A nanobody on the sheet surface of a bacterial thioesterase

The surface that the nanobody covered on its target, a bacterial thioesterase, was a stretch of β-strands and the loops beside them, where acidic and basic side chains lay among leucines, a proline and a tyrosine. Nothing was tested in an assay: the structures and all effects on binding were a model's predictions.

Target sequence, possibly one domain of the enzyme: MFNSKVTIKSLNKLRNNMVGHVGIEFLEVSEGFIKASMPVDERTTQPFGLLHGGASVVLAETLCSVGALLHIDQEDQVAVGQEINANHIKSVKNGLVYGEAKAIHMGKKTHVWETRIVDEENQLICISRMTVAIITKKK

Starting nanobody, 116 residues: QVQLVESGGGLVQPRGSLRLSCAASGFTGIPDAMSWYRQAPGKEREMVSTISGSGSYTNYSDSVKGRFTISRDNAKNTVYLHMNSLKPEDTAVYYCNARYGRDTPWGQGTQVTVSS

Structure prediction before any mutation:
Amino acid sequence: MFNSKVTIKSLNKLRNNMVGHVGIEFLEVSEGFIKASMPVDERTTQPFGLLHGGASVVLAETLCSVGALLHIDQEDQVAVGQEINANHIKSVKNGLVYGEAKAIHMGKKTHVWETRIVDEENQLICISRMTVAIITKKK
Amino acid sequence: QVQLVESGGGLVQPRGSLRLSCAASGFTGIPDAMSWYRQAPGKEREMVSTISGSGSYTNYSDSVKGRFTISRDNAKNTVYLHMNSLKPEDTAVYYCNARYGRDTPWGQGTQVTVSS
């Protein structure tokens, strides 16, 4: 059940944490879809000056976790990351990268989301899949 | 029908300054990012500067760092390029580009000429 009242402005208030520290900015959200950008700079690069693969995973984790959260009954449920995998395809040394996460499966107990991350030329740099556990809160 | 319109180009002396503007219209919301590119005669188009949708991230090519500043006015949906300490090698047509979903519309360009 997608929360259609969520706005990009409200999502971007969630950045007083790691999300904001690495410069992630939400750009679009809709049913089964969420998009954000992340800079490639000193916050997100590895020692040789390329985008750290772990930073891409932070972007993917963030998109999938928020995406799942927006599709559950938040009064009664929470979304918790269970597993994430990623294949890093292309290096990036500067600019912005863009992640788009799409729901593959939204079940009662699990979600599966896929994230594609591209550079400014729309070249694929990372493909990721995440399983999100949907846990019922205790009453 | 999204449109980008550049303005502010012209002839300027070396070490002079100019401000370019890129007015965006027809967008539903704020573009993901907006950029300035330039193309000098006989050369490939190159990135000059990029600003993110919120303005929280800016990036500059090495050739313009410290001299150029990108900024935005979200109320006017306009992006600016403040060019200081201009050099003859900055002579080019300057293009505004926006990333709007998978669309990357371009403006028609504005000429900047730096000569004595």

Residues were numbered sequentially along each chain, without an antibody numbering scheme. In the starting complex, the binder's Asp32 in CDR1 paired with target Lys35, and its Ser54 in CDR2 hydrogen-bonded to target Glu25. Binder Tyr57 lay against target Pro39, Gly95 and Leu96, while binder Arg99 in CDR3 reached target Tyr98, Glu120 and Asn122. A script chose the swaps, and each candidate was compared with the parent, the best design up to that point.

The first candidate carried Gly101→Val in CDR3, where the glycine had only grazed target Lys35. The swap was computed to be unfavorable, and the parent was kept. No reliable bound arrangement emerged, so the valine's contacts could not be read. A short, branched, nonpolar side chain may have been a poor match for the nearby charges of target Glu28 and Lys35.

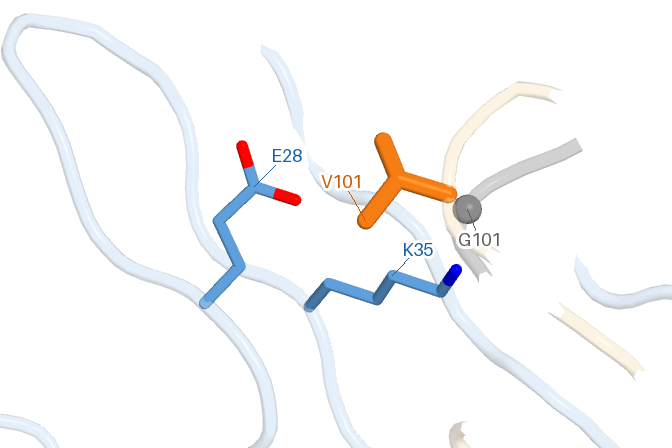
Gly101→Val near target Glu28 and Lys35, with the old side chain in gray, the new one in orange and target residues in blue. Dashes in these pictures mark polar contacts in a single prediction; the text counts only contacts that most of the models share.

Thr50→His/Arg102→Tyr altered two loops at once. Thr50 in CDR2 had brushed target Glu120, and the binder's Arg102 in CDR3 had sat close to a like charge, the target's Lys102. This candidate ranked lower and was dropped. Its placement on the target was uncertain. Removing a repulsion might have been expected to help, but any benefit was hidden, and the predicted loss could not be assigned to either swap.

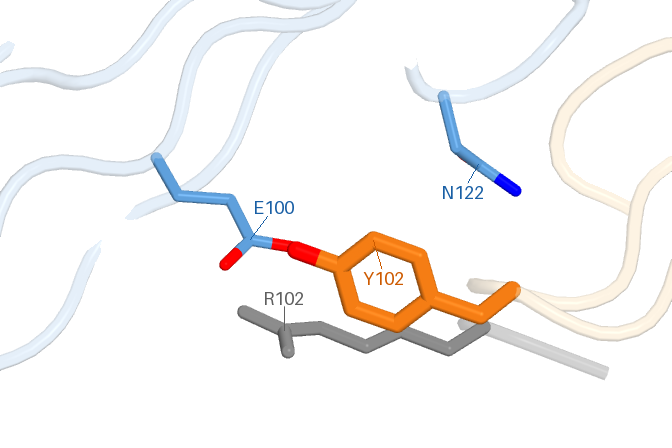
The binder's Arg102→Tyr swap, with target Glu100 and Asn122.

In CDR1, Asp32→Trp replaced a residue that had rested on target Leu27 and formed a salt bridge with target Lys35. Predicted affinity increased, and this candidate became the parent. The binder shifted on the target, the salt bridge was gone, and the tryptophan made only light contact with Leu27. Such slight contact did not explain the result. An exposed salt bridge is often worth little because water competes for both partners, and the large ring may have favored a better seating of the whole binder.

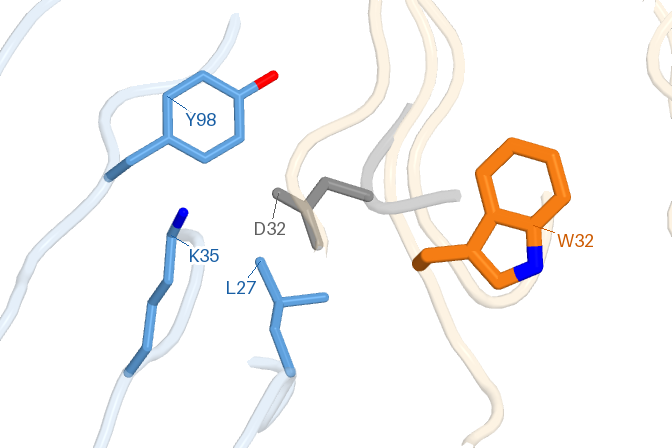
Asp32→Trp beside target Leu27, Lys35 and Tyr98.

Tyr57→Ala was made in CDR2. In the parent, the tyrosine had packed against target Pro39, Asp41, Gly95 and Leu96 and hydrogen-bonded to the backbone of Val40 and Gly95. The swap was predicted to be severely damaging and was discarded. The model could no longer place the binder with confidence. The tyrosine had probably served as an anchor, its ring covering nonpolar surface while its hydroxyl reached the target's main chain, and a methyl group could do neither.

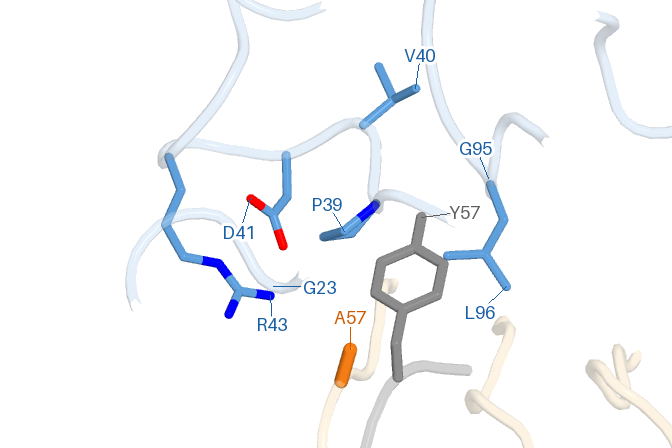
Tyr57→Ala among target Pro39, Val40, Asp41, Gly95 and Leu96.

Another candidate returned to CDR3 with Gly101→Arg. By then the glycine's backbone was hydrogen-bonded to target Lys35. The result was a predicted gain, and the arginine was carried forward. The binder shifted again, and Arg101 formed a salt bridge with target Glu28. A long, flexible, positive side chain could apparently reach an acid that valine had no way to pair with, although valine had been tried in a different parent.

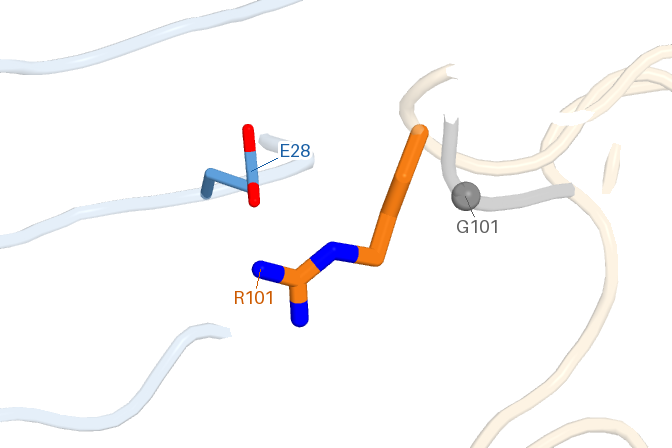
Gly101→Arg with target Glu28, the old binder superimposed on the new pose.

Further along CDR3, Thr104→Arg changed a residue with no consistent contact with the target. This candidate ranked higher and took over as parent. The new arginine just reached target Asn122. Its length may have given it access to a polar edge of the site that threonine could not reach, though so faint a contact was only a partial explanation.

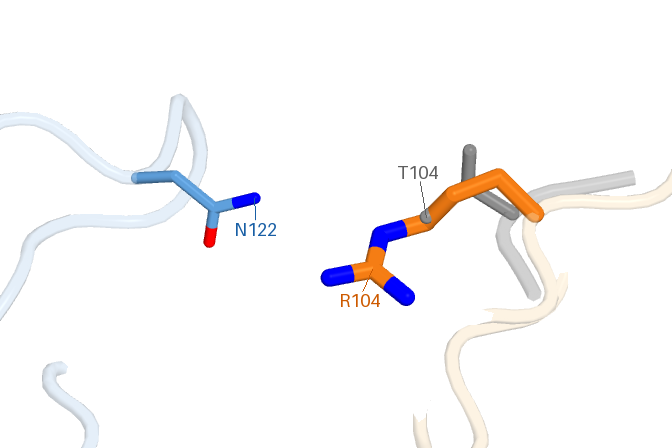
Thr104→Arg near target Asn122.

Ile30→Glu placed an acid in CDR1, where the isoleucine had made no lasting contact with the target. Predicted affinity decreased, and the isoleucine stayed. The glutamate found no partner either, so the contacts offered no explanation. The isoleucine may have helped to hold the loop in shape.

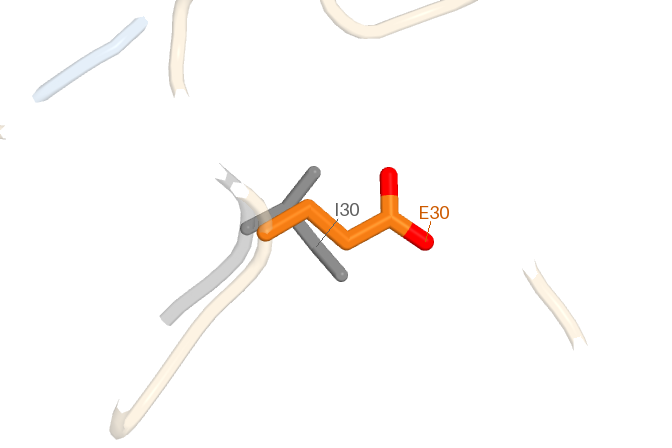
Ile30→Glu, with no target residue close enough to be drawn.

The neighboring swap, Gly29→Lys, also involved a residue that had stood clear of the target. It brought a large predicted loss and was rejected. The lysine stood clear as well, which suggested an indirect cause. Glycine can adopt backbone angles that strain other residues, and CDR1 may have needed that freedom.

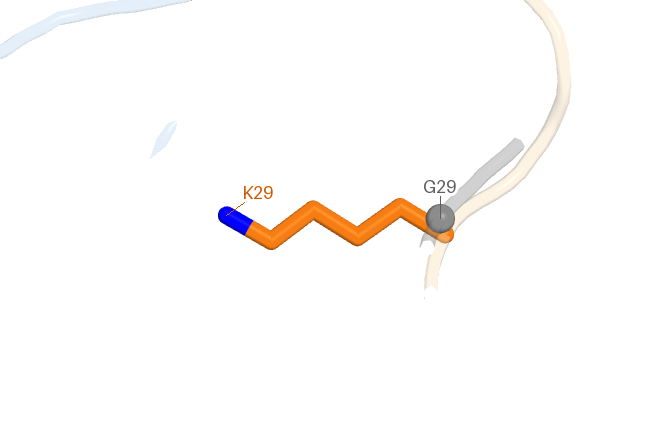
Gly29→Lys, with no target residue within drawing range.

Pro31→Ile changed the residue just before Trp32, a proline with no regular partner on the target. The swap was computed to be unfavorable, and the parent remained. The isoleucine made no steady contact, while elsewhere binder Arg104 gained a hydrogen bond to target Asn122, which was evidently not enough. The contacts did not account for the decline, but the proline's rigidity may have helped to position the tryptophan.

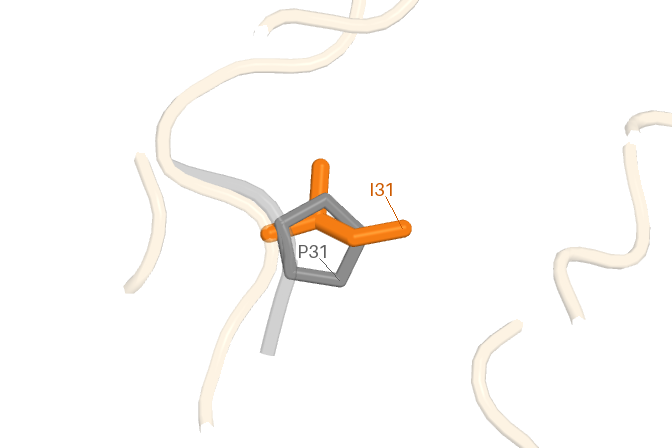
Pro31→Ile, shown without target residues because none lay close enough.

In CDR2, Ser52→Ile replaced a serine that had hydrogen-bonded to target Glu25. This candidate ranked far lower and was set aside. It had no dependable bound pose. Isoleucine lacks a hydroxyl to offer the carboxylate, and its bulk may also have crowded the space beside target Leu27 and Leu96.

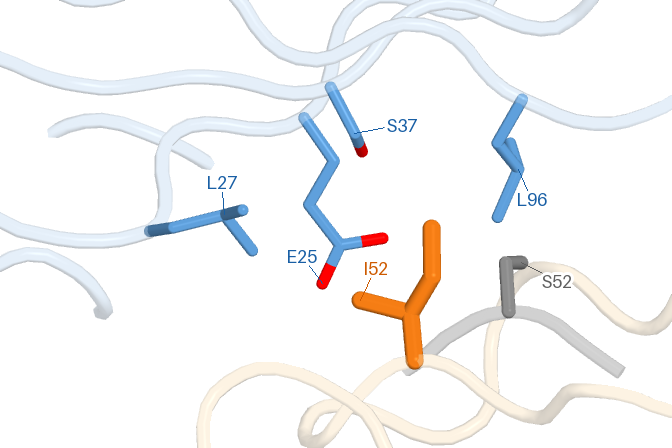
Ser52→Ile with target Glu25, Leu27, Ser37 and Leu96.

Tyr57→Val/Arg99→Tyr combined swaps in CDR2 and CDR3. Tyr57 had covered target Pro39, Asp41, Gly95 and Leu96 and bonded to the Gly95 backbone. Arg99 had lain on target Tyr98, with hydrogen bonds to the Glu120 backbone and to Asn122. Together the swaps were predicted to be highly damaging, and neither was kept. The model settled on no convincing complex. The earlier alanine result suggested that losing Tyr57 could have been enough, so the effect of tyrosine at position 99 remained unknown.

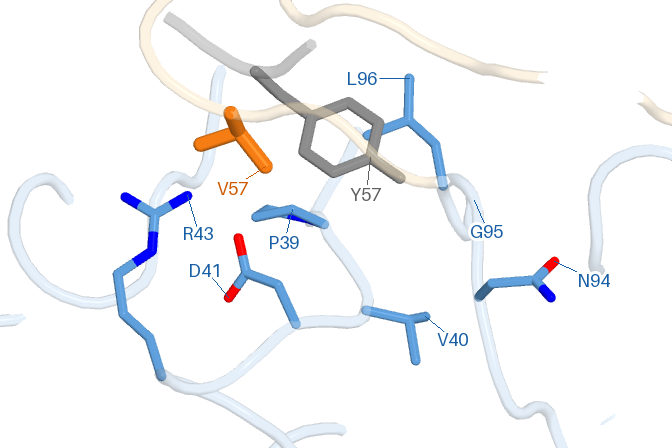
Tyr57→Val with target Pro39, Val40, Asp41, Gly95 and Leu96.

Arg99→Ser changed that arginine alone, again the residue that had engaged target Tyr98, Glu120 and Asn122. Predicted affinity fell sharply, and the arginine was retained. The serine only skimmed target Lys35 and Tyr98, and the binder moved. Its Ala33 came to rest on Tyr98, and its Thr50 packed against target Leu96 and bonded to Glu120. Meanwhile Trp32 lost the packing it had by then established on target Leu27, Glu28 and Lys35. The arginine, able both to lie on an aromatic ring and to donate hydrogen bonds, had probably fixed the orientation on which other contacts depended.

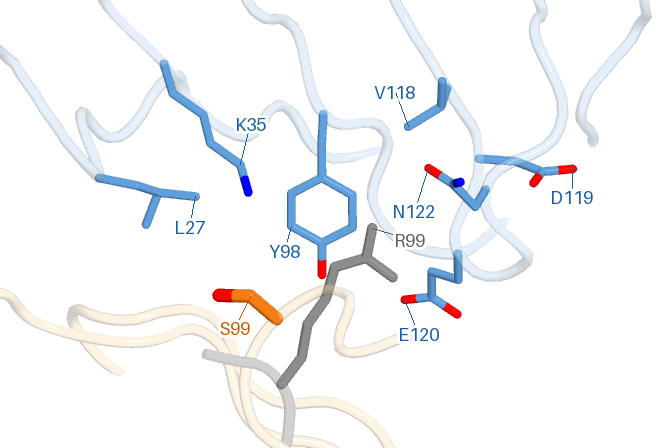
Arg99→Ser with target Lys35, Tyr98, Glu120 and Asn122.

Gly53→Leu/Ser54→Asp altered adjacent positions in CDR2. The glycine had been in marginal contact with target Glu25, and the serine had hydrogen-bonded to it through both backbone and side chain. The pair was predicted to be advantageous, and this candidate became the parent. Leu53 packed on target Leu27. Asp54 kept the backbone bond, lay against Glu25 and formed a salt bridge with target Arg15, while binder Arg104 gained a hydrogen bond to target Asn122. The new contacts presumably outweighed the cost of placing an acid beside Glu25, but this candidate could not divide the credit between the swaps.

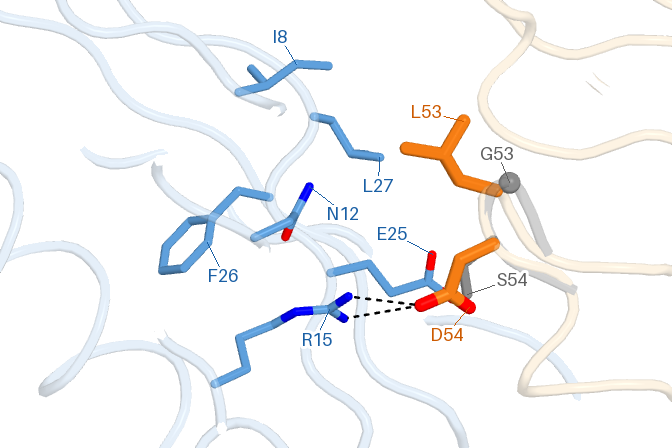
Gly53→Leu/Ser54→Asp with target Arg15, Glu25, Phe26 and Leu27.

Ser52→Gly was tried in this parent, where the serine had bonded to target Glu25 and packed against target Leu96. It was computed to be strongly unfavorable and was not adopted. The glycine hardly met Glu25, and a new bond from the backbone of binder Leu53 to that acid did not compensate. Since both a larger and a smaller residue had brought steep predicted losses, the position seemed to call for serine's compact hydroxyl group.

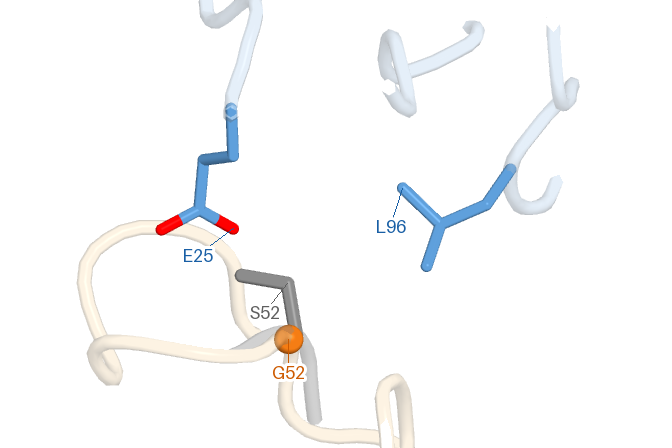
Ser52→Gly with target Glu25 and Leu96.

Leu53→Ala shortened the binder side chain that had rested on target Leu27, leaving Asp54 in place. The candidate ranked lower, so the leucine stayed. The alanine merely brushed target Glu25, and binder Ser52 and Ser56 both lost their hydrogen bonds to that residue. The leucine therefore appeared to contribute in its own right, perhaps by covering Leu27 and by steadying the loop so that the serines faced Glu25.

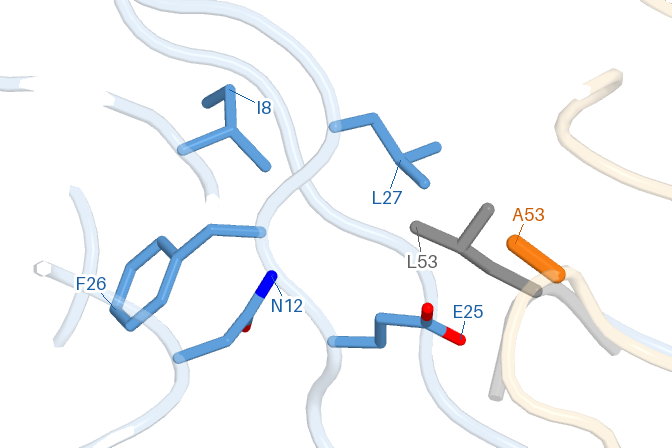
Leu53→Ala with target Glu25, Phe26 and Leu27.

The best design overall carried Asp32→Trp/Gly53→Leu/Ser54→Asp/Gly101→Arg/Thr104→Arg. It ranked far higher than the starting nanobody, and its interface was predicted with confidence.

Final nanobody: QVQLVESGGGLVQPRGSLRLSCAASGFTGIPWAMSWYRQAPGKEREMVSTISLDGSYTNYSDSVKGRFTISRDNAKNTVYLHMNSLKPEDTAVYYCNARYRRDRPWGQGTQVTVSS

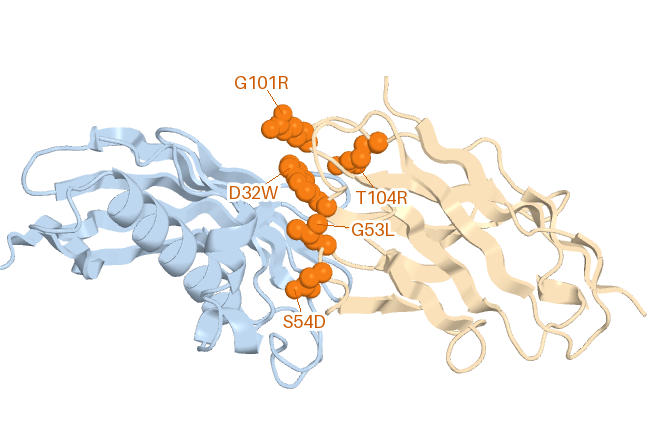
The final complex, with the target in pale blue, the binder in pale orange and the side chains that differ from the start as orange spheres.

On this target, the predictions favored a binder built around Tyr57, Arg99 and Ser52. Position 57 called for an aromatic ring over target Pro39, Gly95 and Leu96, with a hydrogen bond to the backbone. Position 99 called for a long hydrogen-bond donor that could lie on target Tyr98 and reach Glu120 and Asn122, and position 52 for a small hydroxyl directed at target Glu25, which binder Ser56 also engaged. Around these, the predictions favored bulky nonpolar residues over target Leu27, namely Trp32 and Leu53, and arginines at 101 and 104 facing target Glu28 and Asn122. An aspartate at 54 paired with target Arg15, although it was never tested alone. The changes to avoid, by the same predictions, were shortening the side chains at 53, 57 or 99, removing the hydroxyl at 52, placing valine at 101, and disturbing the binder's Gly29, Ile30 and Pro31, where swaps were computed to be costly even though none of these residues made steady contact with the target.